Biochemist: The target is a phage protein from Hyphomicrobiales, possibly just one domain of it: MTPLTSLGARAALDAAWNEVRSTVPHGYEEREHIRLAYIVAALVHVAEDEDDLAWRAKERFRQTTNV

The starting minibinder is: MARRRRRARSARERRRAARAFFRLLLAAFGDSPELLERGFRRFKRDLRDGILGDFSPEEVRVLREAFRELIRILRRRRAA

Backbone model:
């Protein structure tokens, strides 16, 4: 698995979303999913691999709740 | 005089990052120039509304450049 591939970044987004989506209020899922996508995209350069990217994205998503 | 700071590594890193962003942007917004233009307007609105307030200037720049470049690529492919 290549740490910085587009496939790994998409898988990280999917994994992170599956873990955090239950915390999102009804009516905000699209907005919050897109916000997570922004977070994943911004972290791609600093993550070591797919698992690290998903972990960093989840932590930042939870710390920066905007709903 | 240290004028020898031009580095091909930077360009390679930007291209790799852009490709990773492209798949994420396509998944989030869609795969046509029109859909991505709407996504870019949404991104700019999110910036102004403070949704991305904890993003660094560099992170914002990377996302902005990825949107613009992907839209340019898709427009070029449709025109061809």
């Amino acid at each position: 698995m290549t740490p910085l591939t587009s496939l790994g970044a998409r898988a990280a987004l999917d994994a992170a979303w599956n873990e955090v989506r239950s915390t999102v209020p009804h009516g905000y899922e699209e907005r919050e999913h897109i916000r997570l996508a922004y977070i994943v995209a911004a972290l791609v350069h600093v993550a070591e691999d797919e698992d690290d990217l998903a972990w960093r994205a989840k932590e930042r998503f939870r710390q920066t709740t905007n709903v | 005089m240290a004028r020898r700071r031009r580095r091909a590594r930077s360009a390679r890193e930007r291209r790799r990052a852009a490709r990773a962003f492209f798949r994420l942007l396509l998944a989030a917004f869609g795969d046509s120039p029109e859909l991505l233009e709407r996504g870019f307007r949404r991104f700019k609105r999110d910036l102004r509304d403070g949704i991305l307030g904890d993003f660094s200037p560099e992170e914002v720049r990377v996302l902005r450049e990825a949107f613009r470049e992907l839209i340019r690529i898709l427009r070029r492919r449709r025109a061809a």

Structural biologist: Every structure and every effect on binding here is computed, and none has been measured.

Biochemist: Tighter or looser binding after the binder edits Leu25Phe and Ala28Val?

Structural biologist: Much tighter, by prediction. Leu25 has no steady partner, whereas Phe25 reaches the target's Ala41. Ala28 only grazes the target's Ala37, and Val28 rests against it. Alanines leave room on a helix surface, so larger nonpolar groups plausibly fill it, though neither edit can be credited alone. The binder's Leu63 also gains contact with Ala41, while a few contacts with the target's Tyr38 and Arg60 go. This mutant becomes the reference.

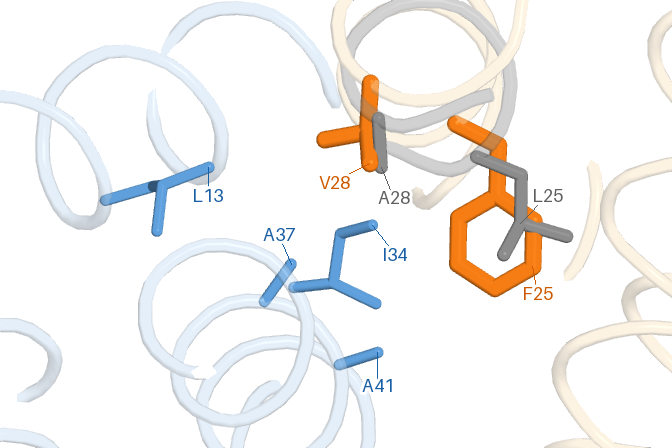
Ala28Val and Leu25Phe near the target's Ala37 and Ala41, with old side chains gray, new ones orange and target residues blue. In every panel, a dashed line is a polar contact in that particular model; the text counts only contacts that most of the models share.

Biochemist: Is binding preserved in the mutant with Ala8Gln, Leu24Trp and Asp54Glu?

Structural biologist: No, predicted binding is greatly reduced, with no reliable placement on the target. In the reference, Leu24 nestles among the target's Ala9, Leu13, Val40 and Ala41, where tryptophan may be too large. The longer glutamate could also disturb Asp54's salt bridge to the target's Arg60. Ala8 has no steady contact to lose.

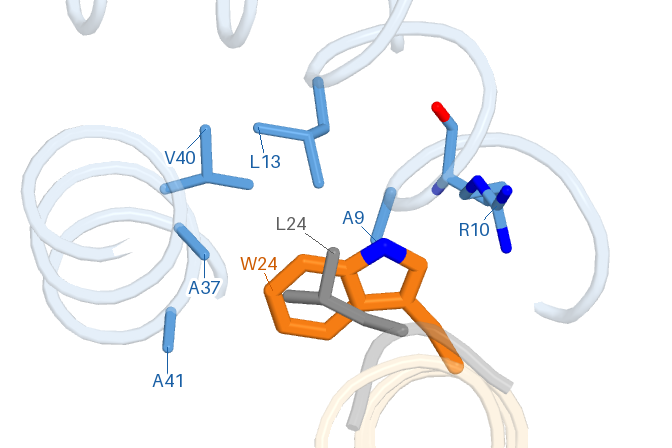
Leu24Trp with the target's Ala9, Leu13, Val40 and Ala41.

Biochemist: Is binding preserved, improved or reduced following Val28Gln and Phe55Gln?

Structural biologist: Sharply reduced in the prediction, which finds no convincing complex. Val28 covers the target's Ala37, and Phe55, in a binder loop, lies against the target's Tyr38, Ile39 and Ala42. Both edits put polar amides on nonpolar surface, probably at a cost in shed water.

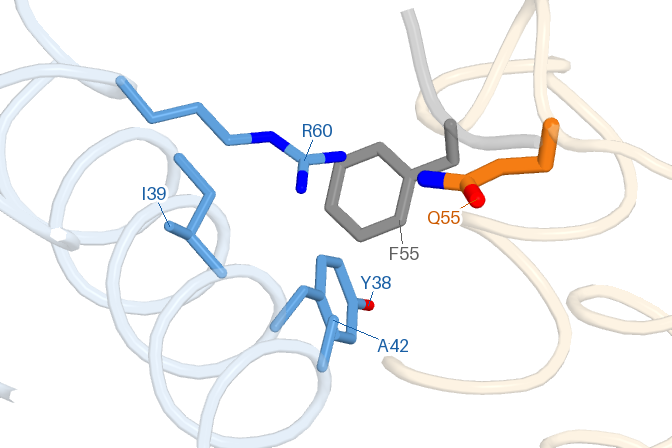
Phe55Gln with the target's Tyr38, Ile39, Ala42 and Arg60.

Biochemist: Which way do Ala8Ser, Arg23Tyr and Phe43His shift affinity?

Structural biologist: Steeply downward, it's predicted, and the docking becomes uncertain. Ala8 makes no steady contact and Arg23 just brushes the target's Ser6, but Phe43, on the second helix, leans on the target's Tyr38. A smaller, more polar ring there is my suspect, although the edits aren't separated.

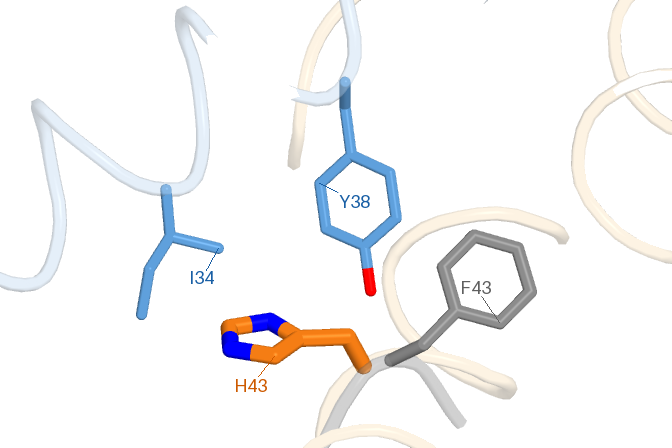
Phe43His beside the target's Ile34 and Tyr38.

Biochemist: Tighter or looser with Arg19Lys, Ala27Gln and Arg42Lys?

Structural biologist: Far looser, as modelled, with no trustworthy pose. Arg42 forms a salt bridge with the target's Glu30 and lies along its Ile34. Lysine keeps the charge but has less reach and lacks the flat guanidinium group. Glutamine might also crowd the target's Arg10, which Ala27 touches. Arg19 has no regular partner.

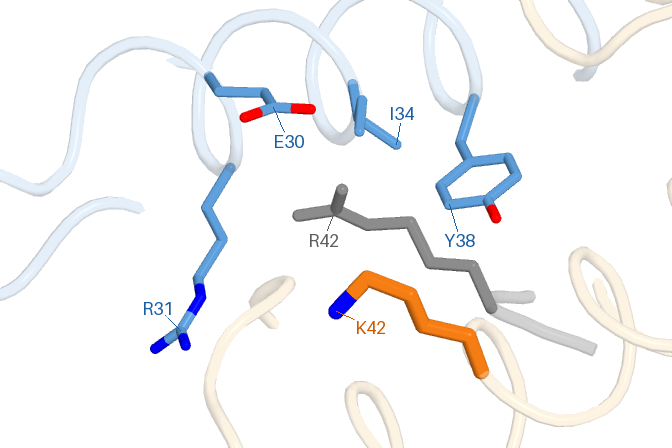
Arg42Lys near the target's Glu30 and Ile34.

Biochemist: Does binding survive Arg42Tyr alone?

Structural biologist: It's predicted to fall a long way, and the binder has no dependable position. Tyrosine could in principle cover the target's Ile34, but it offers no positive charge to Glu30. This single edit suggests that arginine's charge, shape or both matter here.

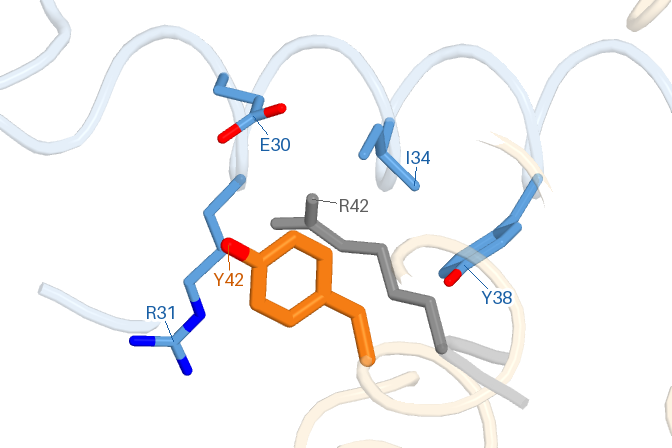
Arg42Tyr near the target's Glu30 and Ile34.

Biochemist: Preserved, improved or reduced after Leu63Met?

Structural biologist: Greatly reduced, the prediction says. Leu63, on the third helix, touches the target's Ala41, while Met63 meets Tyr38 and Ala42 instead. The binder's Asp54 and Phe55 even regain contacts with the target's Arg60, so the contacts don't readily explain the drop. Perhaps branched leucine fits better than flexible methionine.

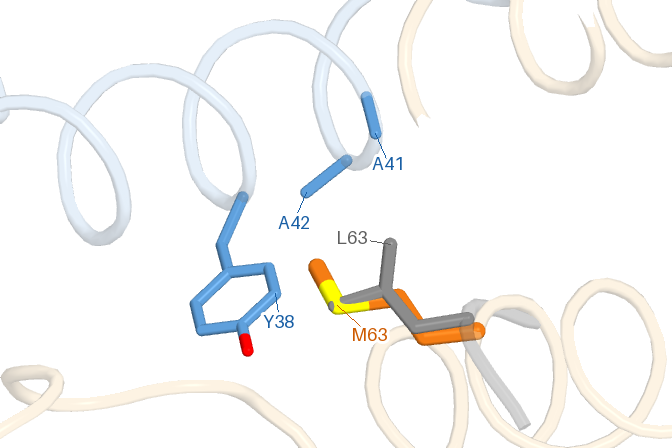
Leu63Met with the target's Tyr38, Ala41 and Ala42.

Biochemist: Predict the direction for Met1Pro, Ile51Val and Arg78Ala.

Structural biologist: Downward; affinity is expected to drop. Ile51, in a loop, spans the target's Arg31 and Arg35, and the shorter valine keeps only Arg35. Arginine stems offer nonpolar surface, so the missing carbon may matter, even though the binder's Leu63 picks up the target's Tyr38. Positions 1 and 78 have no steady contact before or after.

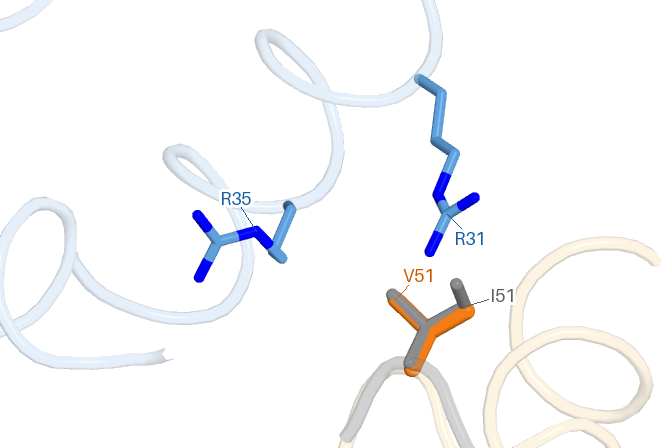
Ile51Val beside the target's Arg31 and Arg35.

Biochemist: Tighter or looser after Phe22Ser, Arg42Phe and Asp54Leu?

Structural biologist: Much looser in the model, which can't place the binder with confidence. These edits remove the charges behind two salt bridges, Arg42 to the target's Glu30 and Asp54 to its Arg60. Phe22 has no steady target contact, but serine there might weaken the binder's own packing.

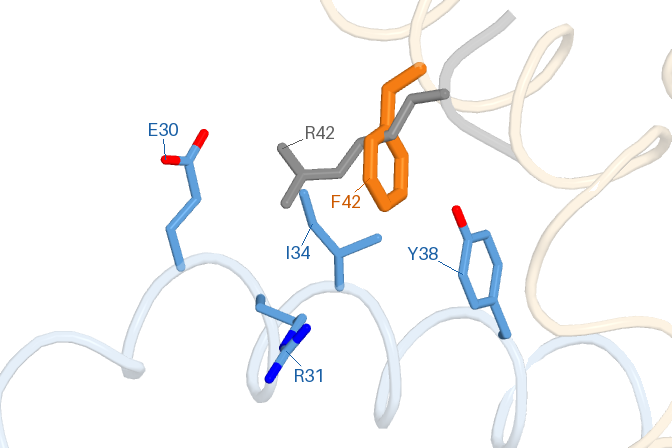
Arg42Phe near the target's Glu30 and Ile34.

Biochemist: Is binding preserved in the Leu24Trp, Arg42Gln, Glu59Tyr mutant?

Structural biologist: No, it's computed to be far weaker, without a credible pose. Tryptophan again may overfill Leu24's site, and glutamine can't supply Arg42's charge. Tyrosine gives up Glu59's salt bridge to the target's Arg60 and adds bulk beside its Ala42. Any of them could be responsible.

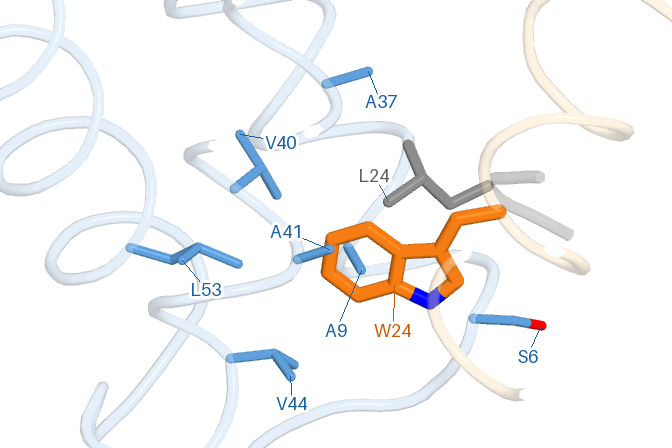
Leu24Trp with the target's Ala9, Val40, Ala41 and Val44.

Biochemist: Preserved, improved or reduced following Phe21Met, Ala27Trp and Arg42Tyr?

Structural biologist: Heavily reduced by prediction, with the arrangement unresolved. Arg42Tyr does that much alone, so we learn little about the others. In the reference, Phe21 covers the target's Ala41 and Val44, and Ala27 sits against its Arg10.

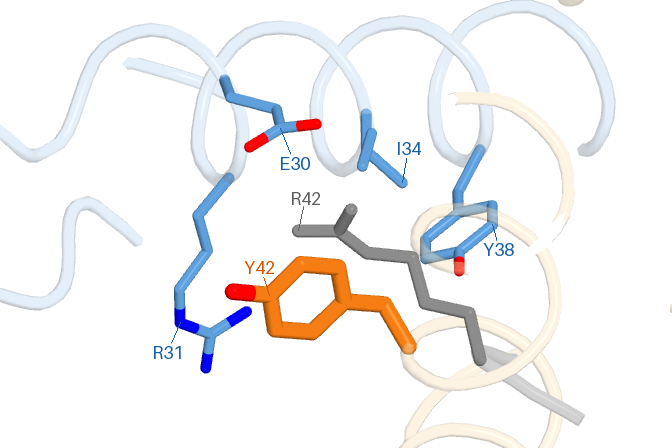
Arg42Tyr with the target's Glu30, Arg31, Ile34 and Tyr38.

Biochemist: Where does affinity go with Ala27Trp and Phe43Val?

Structural biologist: Well down, in the calculation, and no clear binding mode emerges. Tryptophan may not fit where alanine meets the target's Arg10, while valine may fall short of the target's Tyr38, which Phe43 reaches. The two effects can't be told apart.

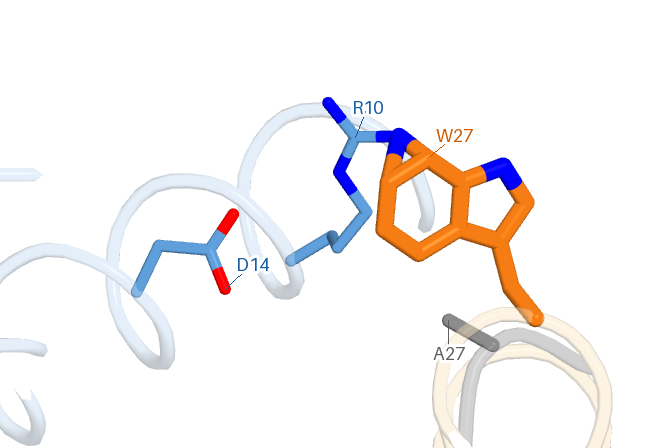
Ala27Trp near the target's Arg10 and Asp14.

Biochemist: Tighter or looser after Arg9Lys?

Structural biologist: Tighter, it's predicted. Arg9, in the binder's opening loop, has no lasting contact, but Lys9 hydrogen-bonds to the backbone of the target's His45 and Ala47. Its compact ammonium group may suit that loop's carbonyls better. The binder's Phe21 also gains the target's His45, and Phe29 and Leu63 gain its Tyr38. This mutant is now the reference.

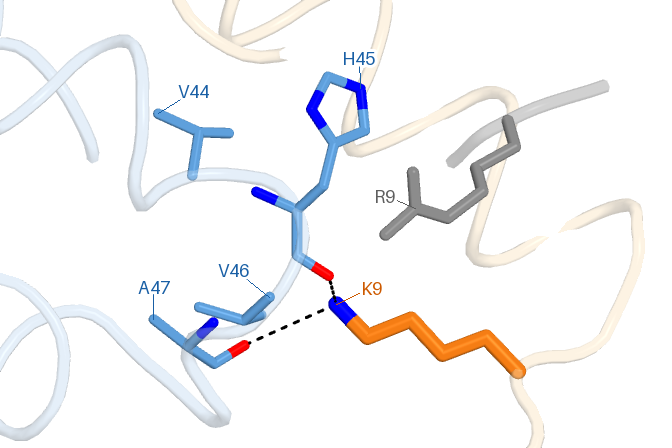
Arg9Lys with the target's Val44, His45, Val46 and Ala47.

Biochemist: Is binding preserved with Met1Pro, Ala18Ile and Phe21Met?

Structural biologist: Preserved and improved, as modelled. Met21 keeps phenylalanine's partners, the target's Ala41, Val44 and His45. Ile18 only skims His45, as alanine does, and Pro1 makes no steady contact. The binder's Lys9 now also rests against His45 and its Ala17 against Val44, while Phe29 loses the target's Tyr38. Flexible methionine may let this end settle closer, but no edit is isolated. All three carry forward into the reference.

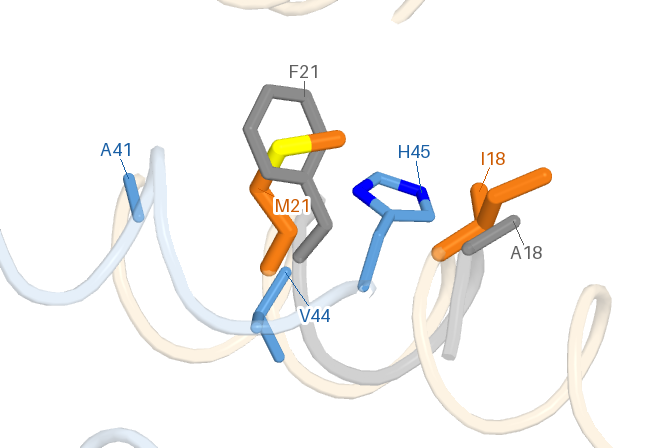
Phe21Met and Ala18Ile near the target's Ala41, Val44 and His45.

Biochemist: Preserved, improved or reduced following Phe22Ile?

Structural biologist: Reduced, according to the prediction. Neither residue steadily touches the target, yet the binder's Lys9 loses its packing against the target's His45. I'd infer an indirect effect, with the ring perhaps supporting the first helix.

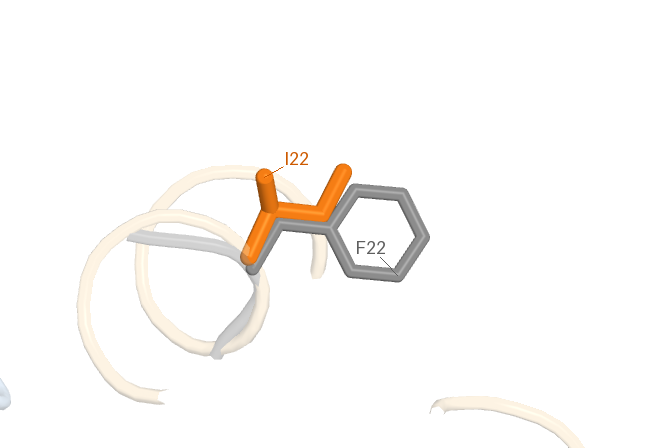
Phe22Ile, with no target residue close enough to be drawn.

Biochemist: Which way does Asp46Ile move affinity?

Structural biologist: Strongly downward in the model, leaving the pose in doubt. Asp46, on the second helix, both touches the target's Tyr38 and hydrogen-bonds to it. Isoleucine's side chain can't accept that bond, which may leave the tyrosine hydroxyl covered without a partner.

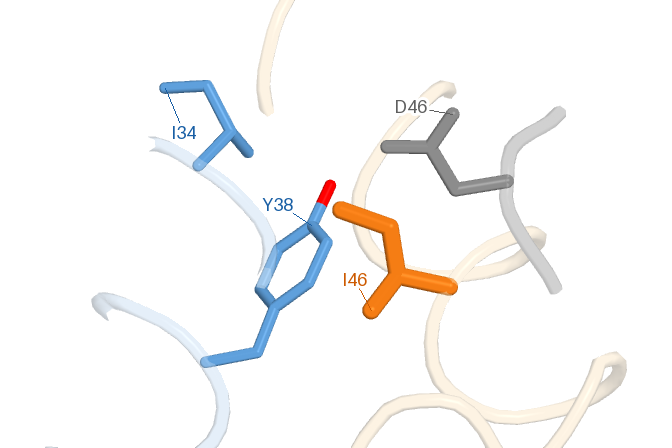
Asp46Ile beside the target's Ile34 and Tyr38.

Biochemist: Tighter or looser with Ala11Pro and Phe22Ile?

Structural biologist: Predicted to be far looser, with no settled complex. Neither position has a steady target contact in the reference. Phe22Ile alone costs less, so proline seems to add damage, possibly by distorting the start of the first helix near Lys9.

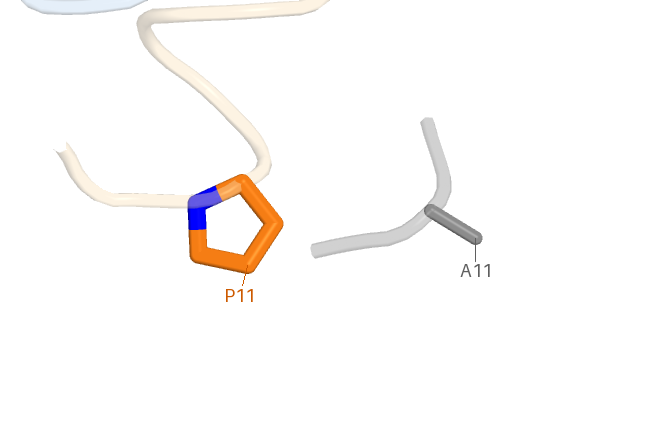
Ala11Pro, with no target residue near enough to be shown.

Biochemist: Is binding preserved in the Lys9Arg, Ala27Leu, Arg78Ala mutant?

Structural biologist: No, it's expected to be much weaker, and the placement is unreliable. Restoring arginine presumably sacrifices Lys9's hold on the target's loop from His45 to Ala47. Earlier designs dock with Arg9, though, so leucine crowding the target's Arg10 may contribute. Arg78 has no steady partner.

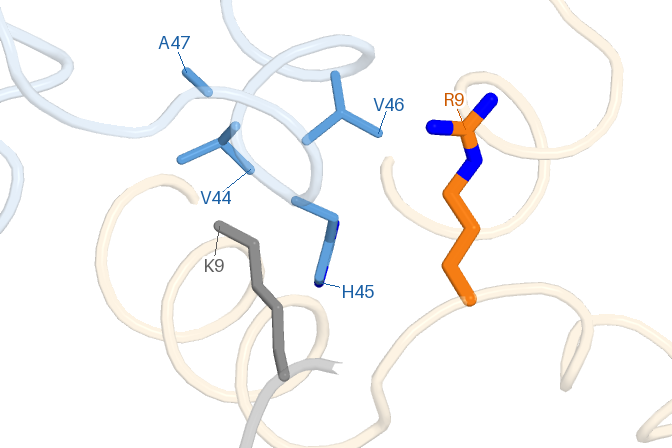
Lys9Arg with the target's Val44, His45, Val46 and Ala47.

Biochemist: Preserved, improved or reduced following Asp46His, Val62Thr and Leu63Lys?

Structural biologist: Greatly reduced, by prediction. His46 still touches the target's Tyr38 but loses the hydrogen bond. Thr62 makes firmer contact with the target's His45 than valine does. Lys63 abandons leucine's contacts with Tyr38 and Ala41 to touch the target's Ala42 and bond to its backbone. Elsewhere the binder's Phe25, Phe29 and Gly39 gain Tyr38, but Ala17 loses Val44, Val28 loses Ala37, and Arg42 loses its salt bridge. The interface seems to shift, and the new contacts apparently don't compensate.

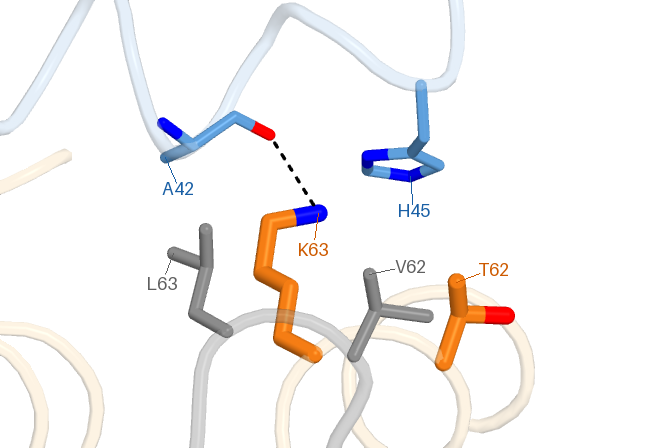
Leu63Lys and Val62Thr near the target's Ala42 and His45.

Biochemist: Which design comes out best overall?

Structural biologist: The one carrying Met1Pro, Arg9Lys, Ala18Ile, Phe21Met, Leu25Phe and Ala28Val. It's predicted to bind far better than the start, with a confidently modelled interface. Its sequence is: PARRRRRAKSARERRRAIRAMFRLFLAVFGDSPELLERGFRRFKRDLRDGILGDFSPEEVRVLREAFRELIRILRRRRAA

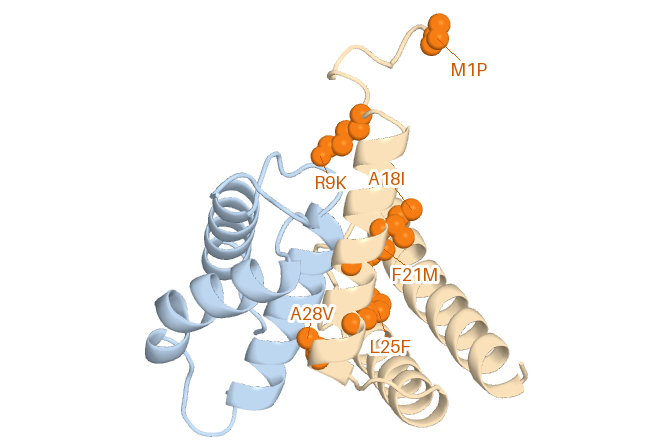
The whole final complex, with the target pale blue, the binder pale orange and side chains that differ from the start as orange spheres.

Biochemist: So what does this target want from a binder?

Structural biologist: The predictions favor closely fitted nonpolar side chains over the target's Ala37, Val40, Ala41 and Val44, supplied by the binder's Met21, Leu24, Phe25, Val28 and Leu63. The target's Tyr38 is a second hub, surrounded by the binder's Phe43, Leu52, Phe55 and Leu63 and hydrogen-bonded by Asp46. Ile51 covers the target's Arg31 and Arg35.

Around those patches, they favor arginine at binder position 42 for the target's Glu30, acids at 54 and 59 for its Arg60, and lysine at 9 for its loop backbone. The clearest things to avoid, from single edits, are tyrosine at 42, isoleucine at 46 or 22, and methionine at 63. Proline at 11 also looks costly. Combined edits argue more tentatively against extra bulk at 24 or 27, shortening Ile51, and polar replacements at 28, 43, 55 or 63.